Antibody Fv design against Bacillales organic solvent tolerance protein OstA

Target, OstA (possibly a single domain): MKKLLNQKEQHYADTREEAEEIVTTAKENEALIMNKISEKYNKYGQYFLVDLTYQYGTPKEVMEGKPDNEAPDGQMSIEEVGENE

Starting heavy and light chains, each numbered sequentially: VH: QVQLVQSGAEVKKPGSSVKVSCKTSGGDFRNKLINWVRQAPGQGPEWMGRVFLKYGTANYAQKFQGRITITADKSTSTAYMELSSLTSEDTAIYYCARFTPSDDDEGTHYWGQGTLVTVSS VL: QSVLTQPPSASGTPGQRVTISCSGSSSNTGLEGFNWYQHLPGTAPKLLMSSDKGRASGVPARFSGSKSGTSASLAISGLRSEDEADYYCASFDISINARVFGGGTKLTVL

Modelled complex:
Amino acid sequence: MKKLLNQKEQHYADTREEAEEIVTTAKENEALIMNKISEKYNKYGQYFLVDLTYQYGTPKEVMEGKPDNEAPDGQMSIEEVGENE
Amino acid sequence: QVQLVQSGAEVKKPGSSVKVSCKTSGGDFRNKLINWVRQAPGQGPEWMGRVFLKYGTANYAQKFQGRITITADKSTSTAYMELSSLTSEDTAIYYCARFTPSDDDEGTHYWGQGTLVTVSS
Amino acid sequence: QSVLTQPPSASGTPGQRVTISCSGSSSNTGLEGFNWYQHLPGTAPKLLMSSDKGRASGVPARFSGSKSGTSASLAISGLRSEDEADYYCASFDISINARVFGGGTKLTVL
């Protein structure tokens, strides 16, 4: 099987408003682990770069999800279910 | 706490428009998106679009492009969704929602109570 | 066609364990994982499971989630009559930068 585990993107924006919109939208993807707006200048004026990093999984998680490596009924461990339950 | 309160149910004739409001309170919504989702009888929820409250900038699902307008009044922290050229297929419960951003530690999604829009002749 | 596929119905008797499946049909969905919502008619949908934070606050421990590849399951153990509801999975679709939803599963408690 093949799976995308990590993705990095860079976006250009003319204005801080547009850069902030890119970031705010990206934050609704629960895989987002890093965002950064950088204010830049060149001979044409001011612009913005937006750097985003998404982490969708790890090799360990992919391997643990295979049928041969799962618990018999496919339940997650208590440690993997989240907070205090 | 965070609340999303929507305007009341509406009955509309085919070909008309409807405008639903979503007032937000109990948190800072300036750097947040308000999404609009509808659910017609016998169907799953369907994302319609969203607005960034800070700037009033909106994005729309392609299906609704051309007949949907989503706006915001940041002074009242209120989002609006207007759908035009209504048909009976637009009969649905319309929801506004904030899907919690990845960096928000509250950990839940907030939905309005829903607004029933009935389109009948 | 729904981007996410769920069985249209499920049933069980009080005390049983039931599972509800969800699968994405596209490589652009399910990458982050899946969220689960409970919907009682006349009310706002309620988040049960988040892909990044697990079980939502106030949700009983008898609700649990699992995932395998591009699919996921919601499990309800110790089934109760109050669990009779509609259940929806959702995922972020990277091709449109928005959430998409399954068609829903109507759970009947017999």

All structures and effects on binding here are a computer model's predictions, not measurements.

The first candidate introduced light R99I, a large predicted setback for binding. Light Arg99, in CDR-L3, had hydrogen-bonded to the backbone of target Glu28 and formed a salt bridge with target Glu30. Isoleucine can do neither, which probably explains why no reliable complex emerged.

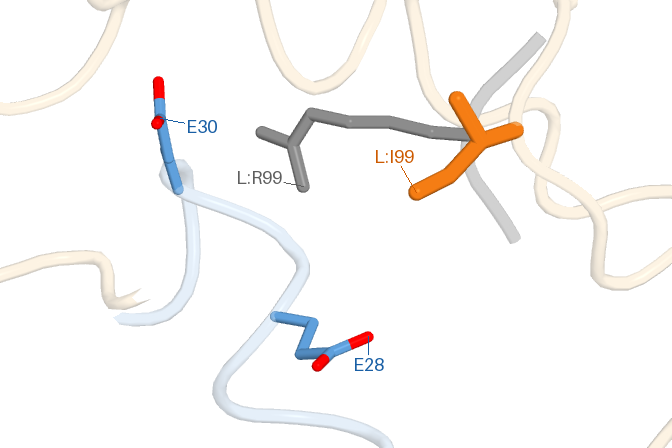
Light R99I laid onto the earlier pose near target Glu28 and Glu30, with the old side chain gray, the new one orange and target residues blue. Dashes in these pictures mark polar contacts in a single prediction; the text goes by what most predictions agree on, which may be fewer bonds.

Judged against the starting design, light R99E conferred greatly diminished predicted binding. The model could not place this variant with confidence. Glutamate removed arginine's hydrogen-bond donors and presumably brought a repelling charge toward target Glu28 and Glu30, so Arg99 stayed.

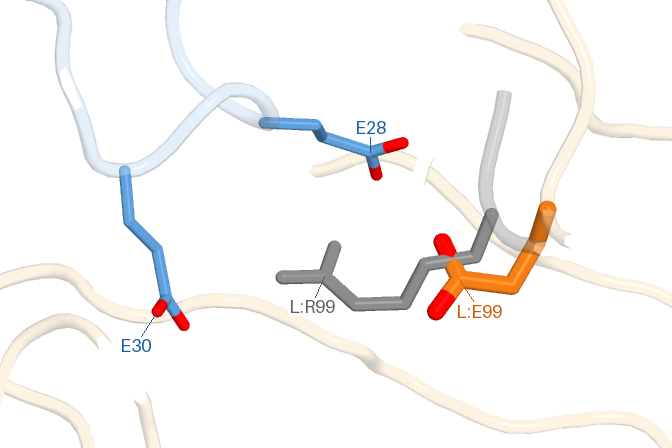
Light R99E laid onto the earlier pose near target Glu28 and Glu30.

After heavy R50E and light G54Y, the binder was predicted to bind far more loosely. Heavy Arg50, in CDR-H2, had only grazed target Thr25 and Glu28, while light Gly54, in CDR-L2, made no consistent contact. The variant had no dependable pose. Charge reversal near target Glu28 was a plausible cause, but tyrosine could also have distorted the light-chain loop.

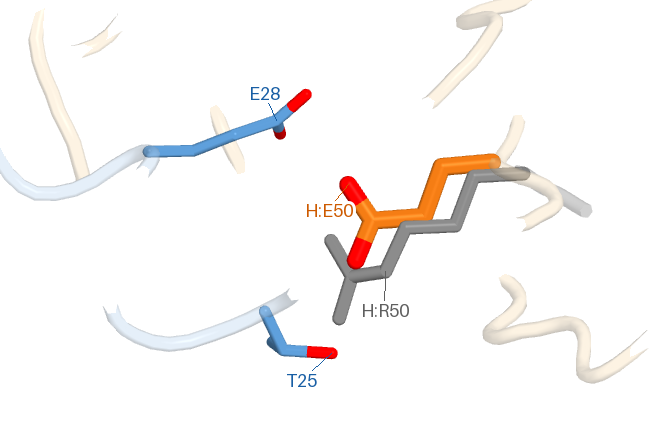
Heavy R50E laid onto the earlier pose near target Thr25 and Glu28.

Light S50D was likely, relative to the starting design, highly detrimental to binding. This framework serine had sat just within reach of target Glu30. Aspartate probably set one carboxylate against another, and the modelled complex became unreliable.

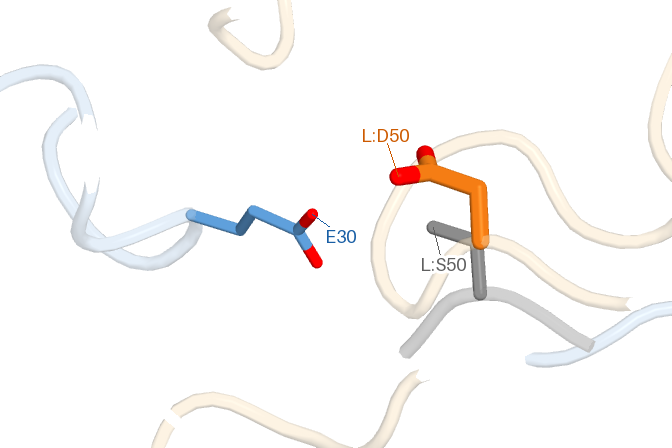
Light S50D beside target Glu30.

Introduced into the still unchanged binder, light D52F was a predicted improvement for binding. Light Asp52, in CDR-L2, had pressed its negative charge close to target Glu30. Phenylalanine lay against target Glu30 and Ala31 and made a backbone hydrogen bond to Glu30, which also gained a hydrogen bond from light Ser50. Relief of repulsion and added nonpolar contact both plausibly helped. This became the best design so far.

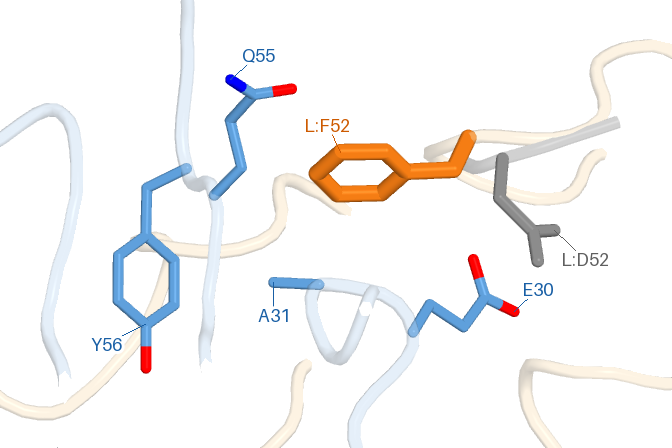
Light D52F with target Glu30, Ala31, Gln55 and Tyr56.

Judged against that design, light F52L with light N97L conferred improved predicted binding. Leu52 kept phenylalanine's backbone hydrogen bond and its packing against target Glu30 and Ala31, so an aromatic ring appeared unnecessary. Leu97, in CDR-L3, rested on target Thr25 as asparagine had, perhaps suiting the threonine's methyl group better. Heavy Asn31 gained a backbone hydrogen bond to target Thr24, while heavy Pro101 and Ser102 lost contacts with target Lys27. Neither edit could be credited alone, and both were carried forward.

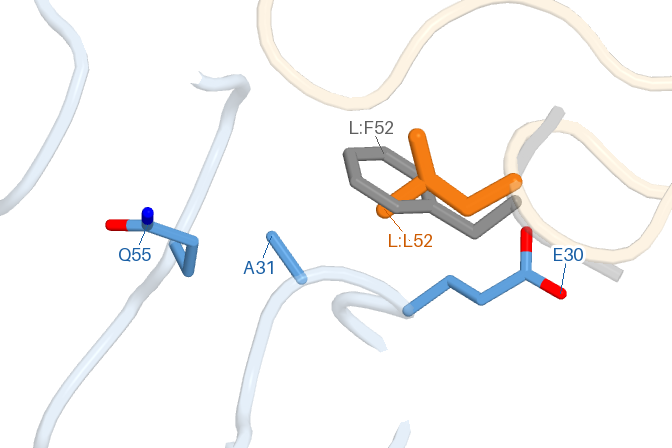
Light F52L with target Glu30, Ala31 and Gln55, the old binder laid onto the new pose.

After light S50F, the binder likely bound much as before. Phenylalanine traded serine's hydrogen bond to target Glu30 for packing against it. Light Lys53 gained a backbone hydrogen bond to that glutamate, and light Glu32 reached target Tyr56. These changes may have offset the loss, but the edit was not kept.

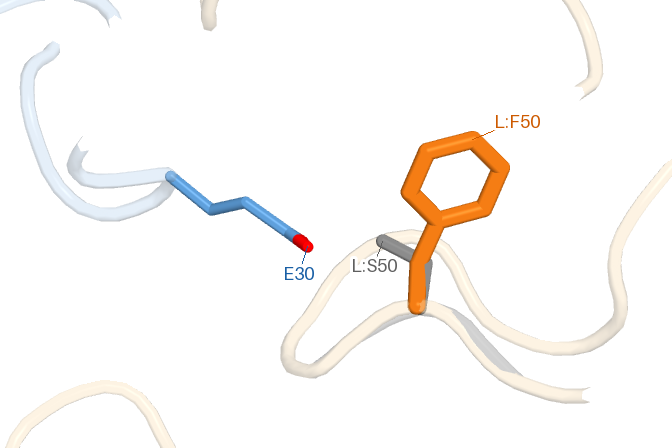
Light S50F beside target Glu30.

Light S50P with light R99Q was likely, relative to the best design so far, very detrimental to binding. Proline lost serine's hydrogen bond to target Glu30, and glutamine lost arginine's to the backbone of target Glu28, leaving only glancing contacts. The binder shifted, and light Glu32 stopped bonding to the target Glu30 backbone. The result fitted the earlier failures to replace light Arg99, although proline could have done its own damage.

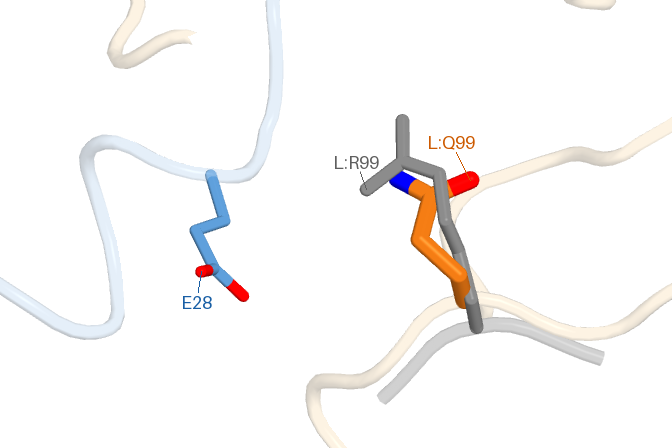
Light R99Q beside target Glu28.

Introduced together, heavy L33F and heavy Y55R were a large predicted setback. In CDR-H1, Phe33 covered target Thr24, Thr25 and Glu28 as leucine had. In CDR-H2, Arg55 still touched target Glu17 but exchanged tyrosine's packing and hydrogen bond with target Glu20 for a salt bridge to Glu21. The pose moved, separating heavy Phe52 from target Glu20 and heavy Phe99 from target Glu28. The new salt bridge and some new hydrogen bonds apparently could not repay the disturbed fit along the helix, whichever edit caused it.

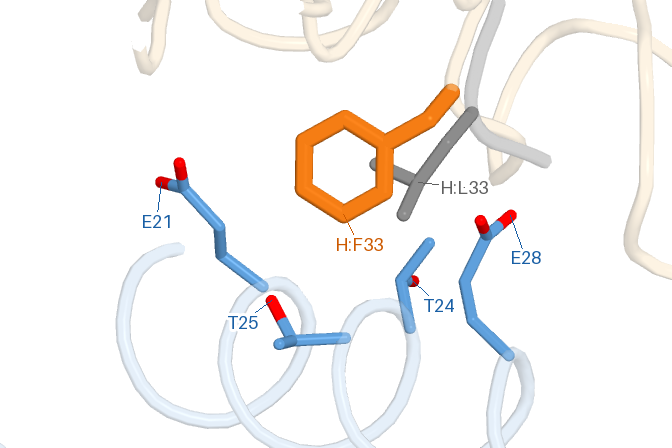
Heavy L33F with target Glu21, Thr24, Thr25 and Glu28.

Judged against the best design so far, light L31M with light S50L conferred no real change in predicted binding. Methionine, in CDR-L1, took over leucine's contact with target Tyr56. Leu50 behaved like the earlier phenylalanine, packing against target Glu30 while light Lys53 gained a backbone hydrogen bond to it. The serine's hydrogen bond again seemed replaceable. Neither edit was adopted.

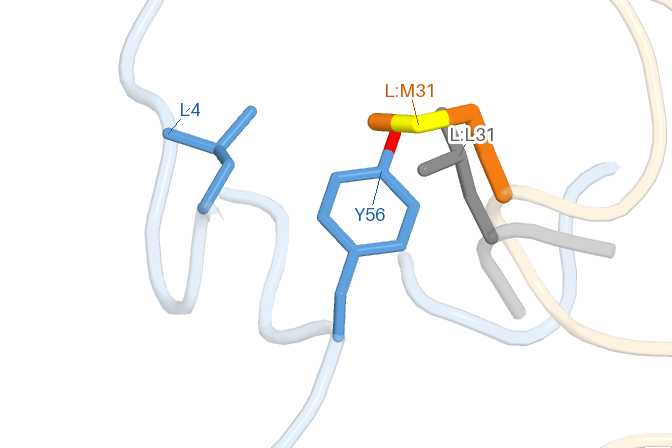
Light L31M with target Leu4 and Tyr56.

After heavy N35D, the binder likely bound far more loosely. Heavy Asn35, in CDR-H1, had hydrogen-bonded to target Glu28. Aspartate is nearly the same shape but replaces the donating amide with a negative charge, probably turning attraction into repulsion. No trustworthy pose was found.

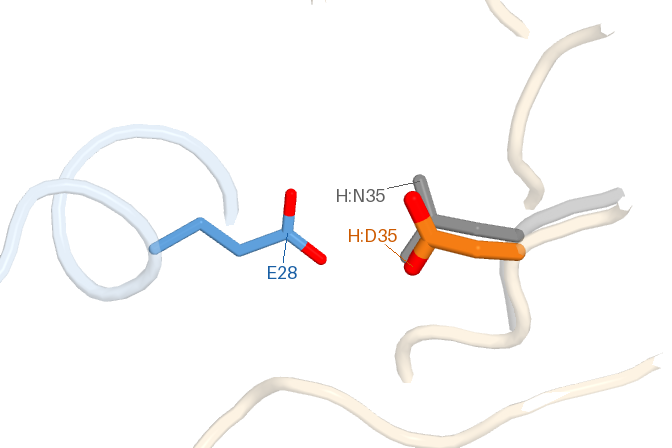
Heavy N35D laid onto the earlier pose beside target Glu28.

Heavy L33I with light S51K was likely, relative to the best design so far, neutral for binding. Isoleucine kept leucine's contacts with target Thr24 and Thr25 but not Glu28. Lysine, in CDR-L2, retained the backbone hydrogen bond to target Glu30 and replaced serine's side-chain bond with packing, without forming a salt bridge. In the shifted pose, gains such as a salt bridge from heavy Asp103 to target Lys27 may have balanced losses such as heavy Asn31's bond to target Thr24. The pair was set aside.

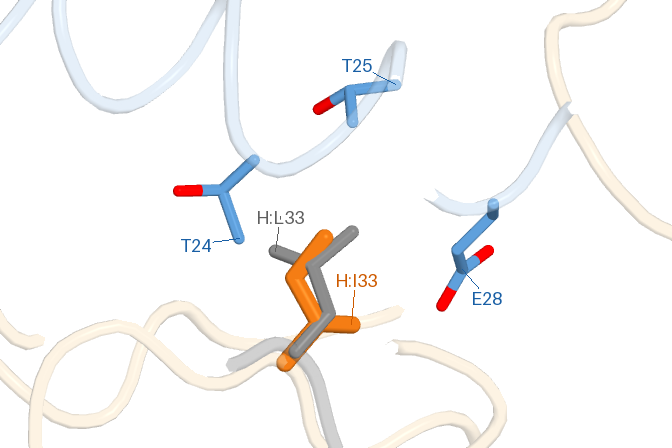
Heavy L33I with target Thr24, Thr25 and Glu28.

Introduced into the best design so far, heavy L33I with light F92K was a severe predicted setback. Light Phe92, in CDR-L3, had packed against target Glu28 and Asn29, next to heavy Leu33's patch on the helix, and the variant could not be placed reliably. Because heavy L33I had been tolerated in the previous pairing, the lysine was the likelier cause. This site seemed to need a broad nonpolar surface more than a positive charge.

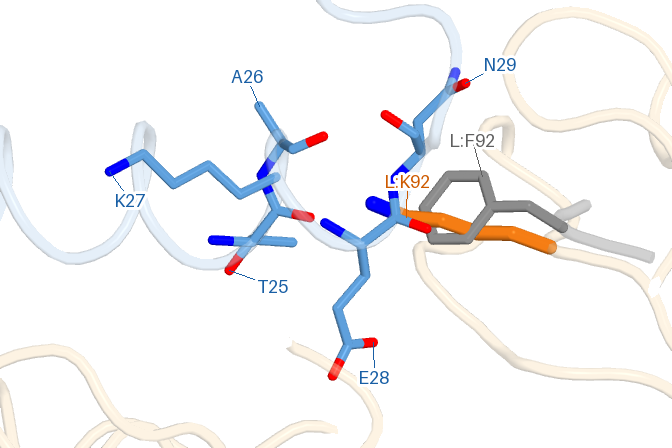
Light F92K laid onto the earlier pose near target Thr25, Ala26, Lys27, Glu28 and Asn29.

Judged against the best design so far, heavy T100G conferred essentially no change in predicted binding. Heavy Thr100, in CDR-H3, had leaned on target Lys27, whereas glycine made no lasting contact. As the pose shifted, heavy Pro101 packed against that lysine, Ser102 made a backbone hydrogen bond and Asp103 a salt bridge, apparently compensating. Threonine was retained.

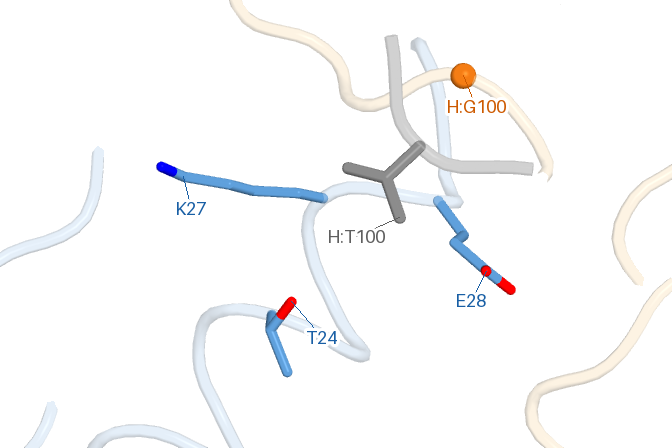
Heavy T100G with target Thr24, Lys27 and Glu28.

After heavy R50K and light F92T, the binder was expected to bind much more loosely. Heavy Lys50 turned arginine's marginal contact into a hydrogen bond with target Thr25, but the small light Thr92 only brushed target Glu28 and Asn29, which phenylalanine had covered. The binder moved, losing the bonds from heavy Asn31 to target Thr24 and from light Glu32 to the target Glu30 backbone. Lost aromatic packing was a reasonable explanation, though both candidates that changed light Phe92 carried another edit, as did both that changed heavy Arg50.

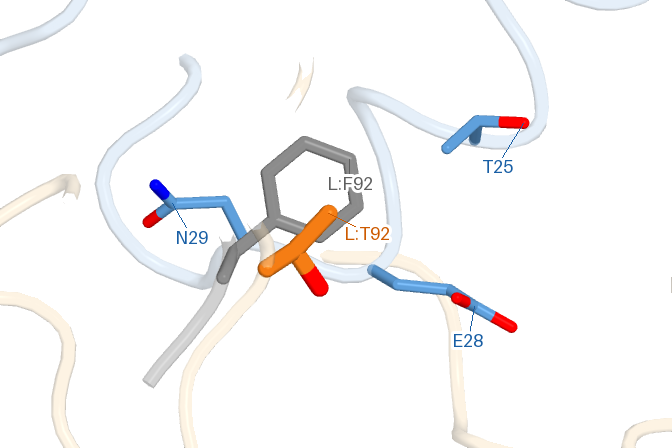
Light F92T with target Thr25, Glu28 and Asn29, the old binder laid onto the new pose.

The best design overall differed from the start by light D52L and light N97L. It was predicted to bind better, with moderate confidence in the modelled interface.

Final sequence: VH: QVQLVQSGAEVKKPGSSVKVSCKTSGGDFRNKLINWVRQAPGQGPEWMGRVFLKYGTANYAQKFQGRITITADKSTSTAYMELSSLTSEDTAIYYCARFTPSDDDEGTHYWGQGTLVTVSS VL: QSVLTQPPSASGTPGQRVTISCSGSSSNTGLEGFNWYQHLPGTAPKLLMSSLKGRASGVPARFSGSKSGTSASLAISGLRSEDEADYYCASFDISILARVFGGGTKLTVL

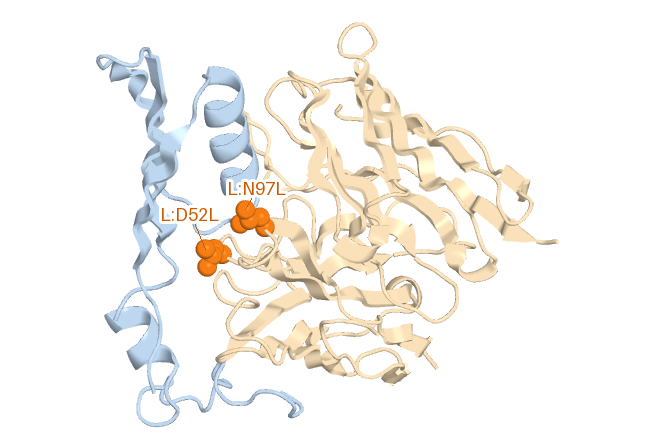
The final complex, with the target pale blue, the binder pale orange and side chains that differ from the start as orange spheres.

The predictions favored a binder that met target Glu28 and Glu30 with hydrogen-bond donors and nonpolar surface. Around Glu28, that meant an amide at heavy 35, arginine at light 99 and, less certainly, phenylalanine at light 92. Around Glu30 and Ala31, it meant leucine or phenylalanine at light 52, with serine or a larger hydrophobic residue tolerated at light 50. Along the target helix, the best design used leucines at heavy 33 and light 97 against the threonines, and heavy Phe52, Lys54 and Tyr55 around Glu20, although none was tested alone. The contacts with target Lys27 and Tyr56 appeared more forgiving.

The clearest thing to avoid was a new acidic side chain near target Glu28 or Glu30, since every candidate carrying one was predicted to bind far worse. Adding positive charge did not by itself appear to help, and candidates that gave up aromatic packing for it fared poorly.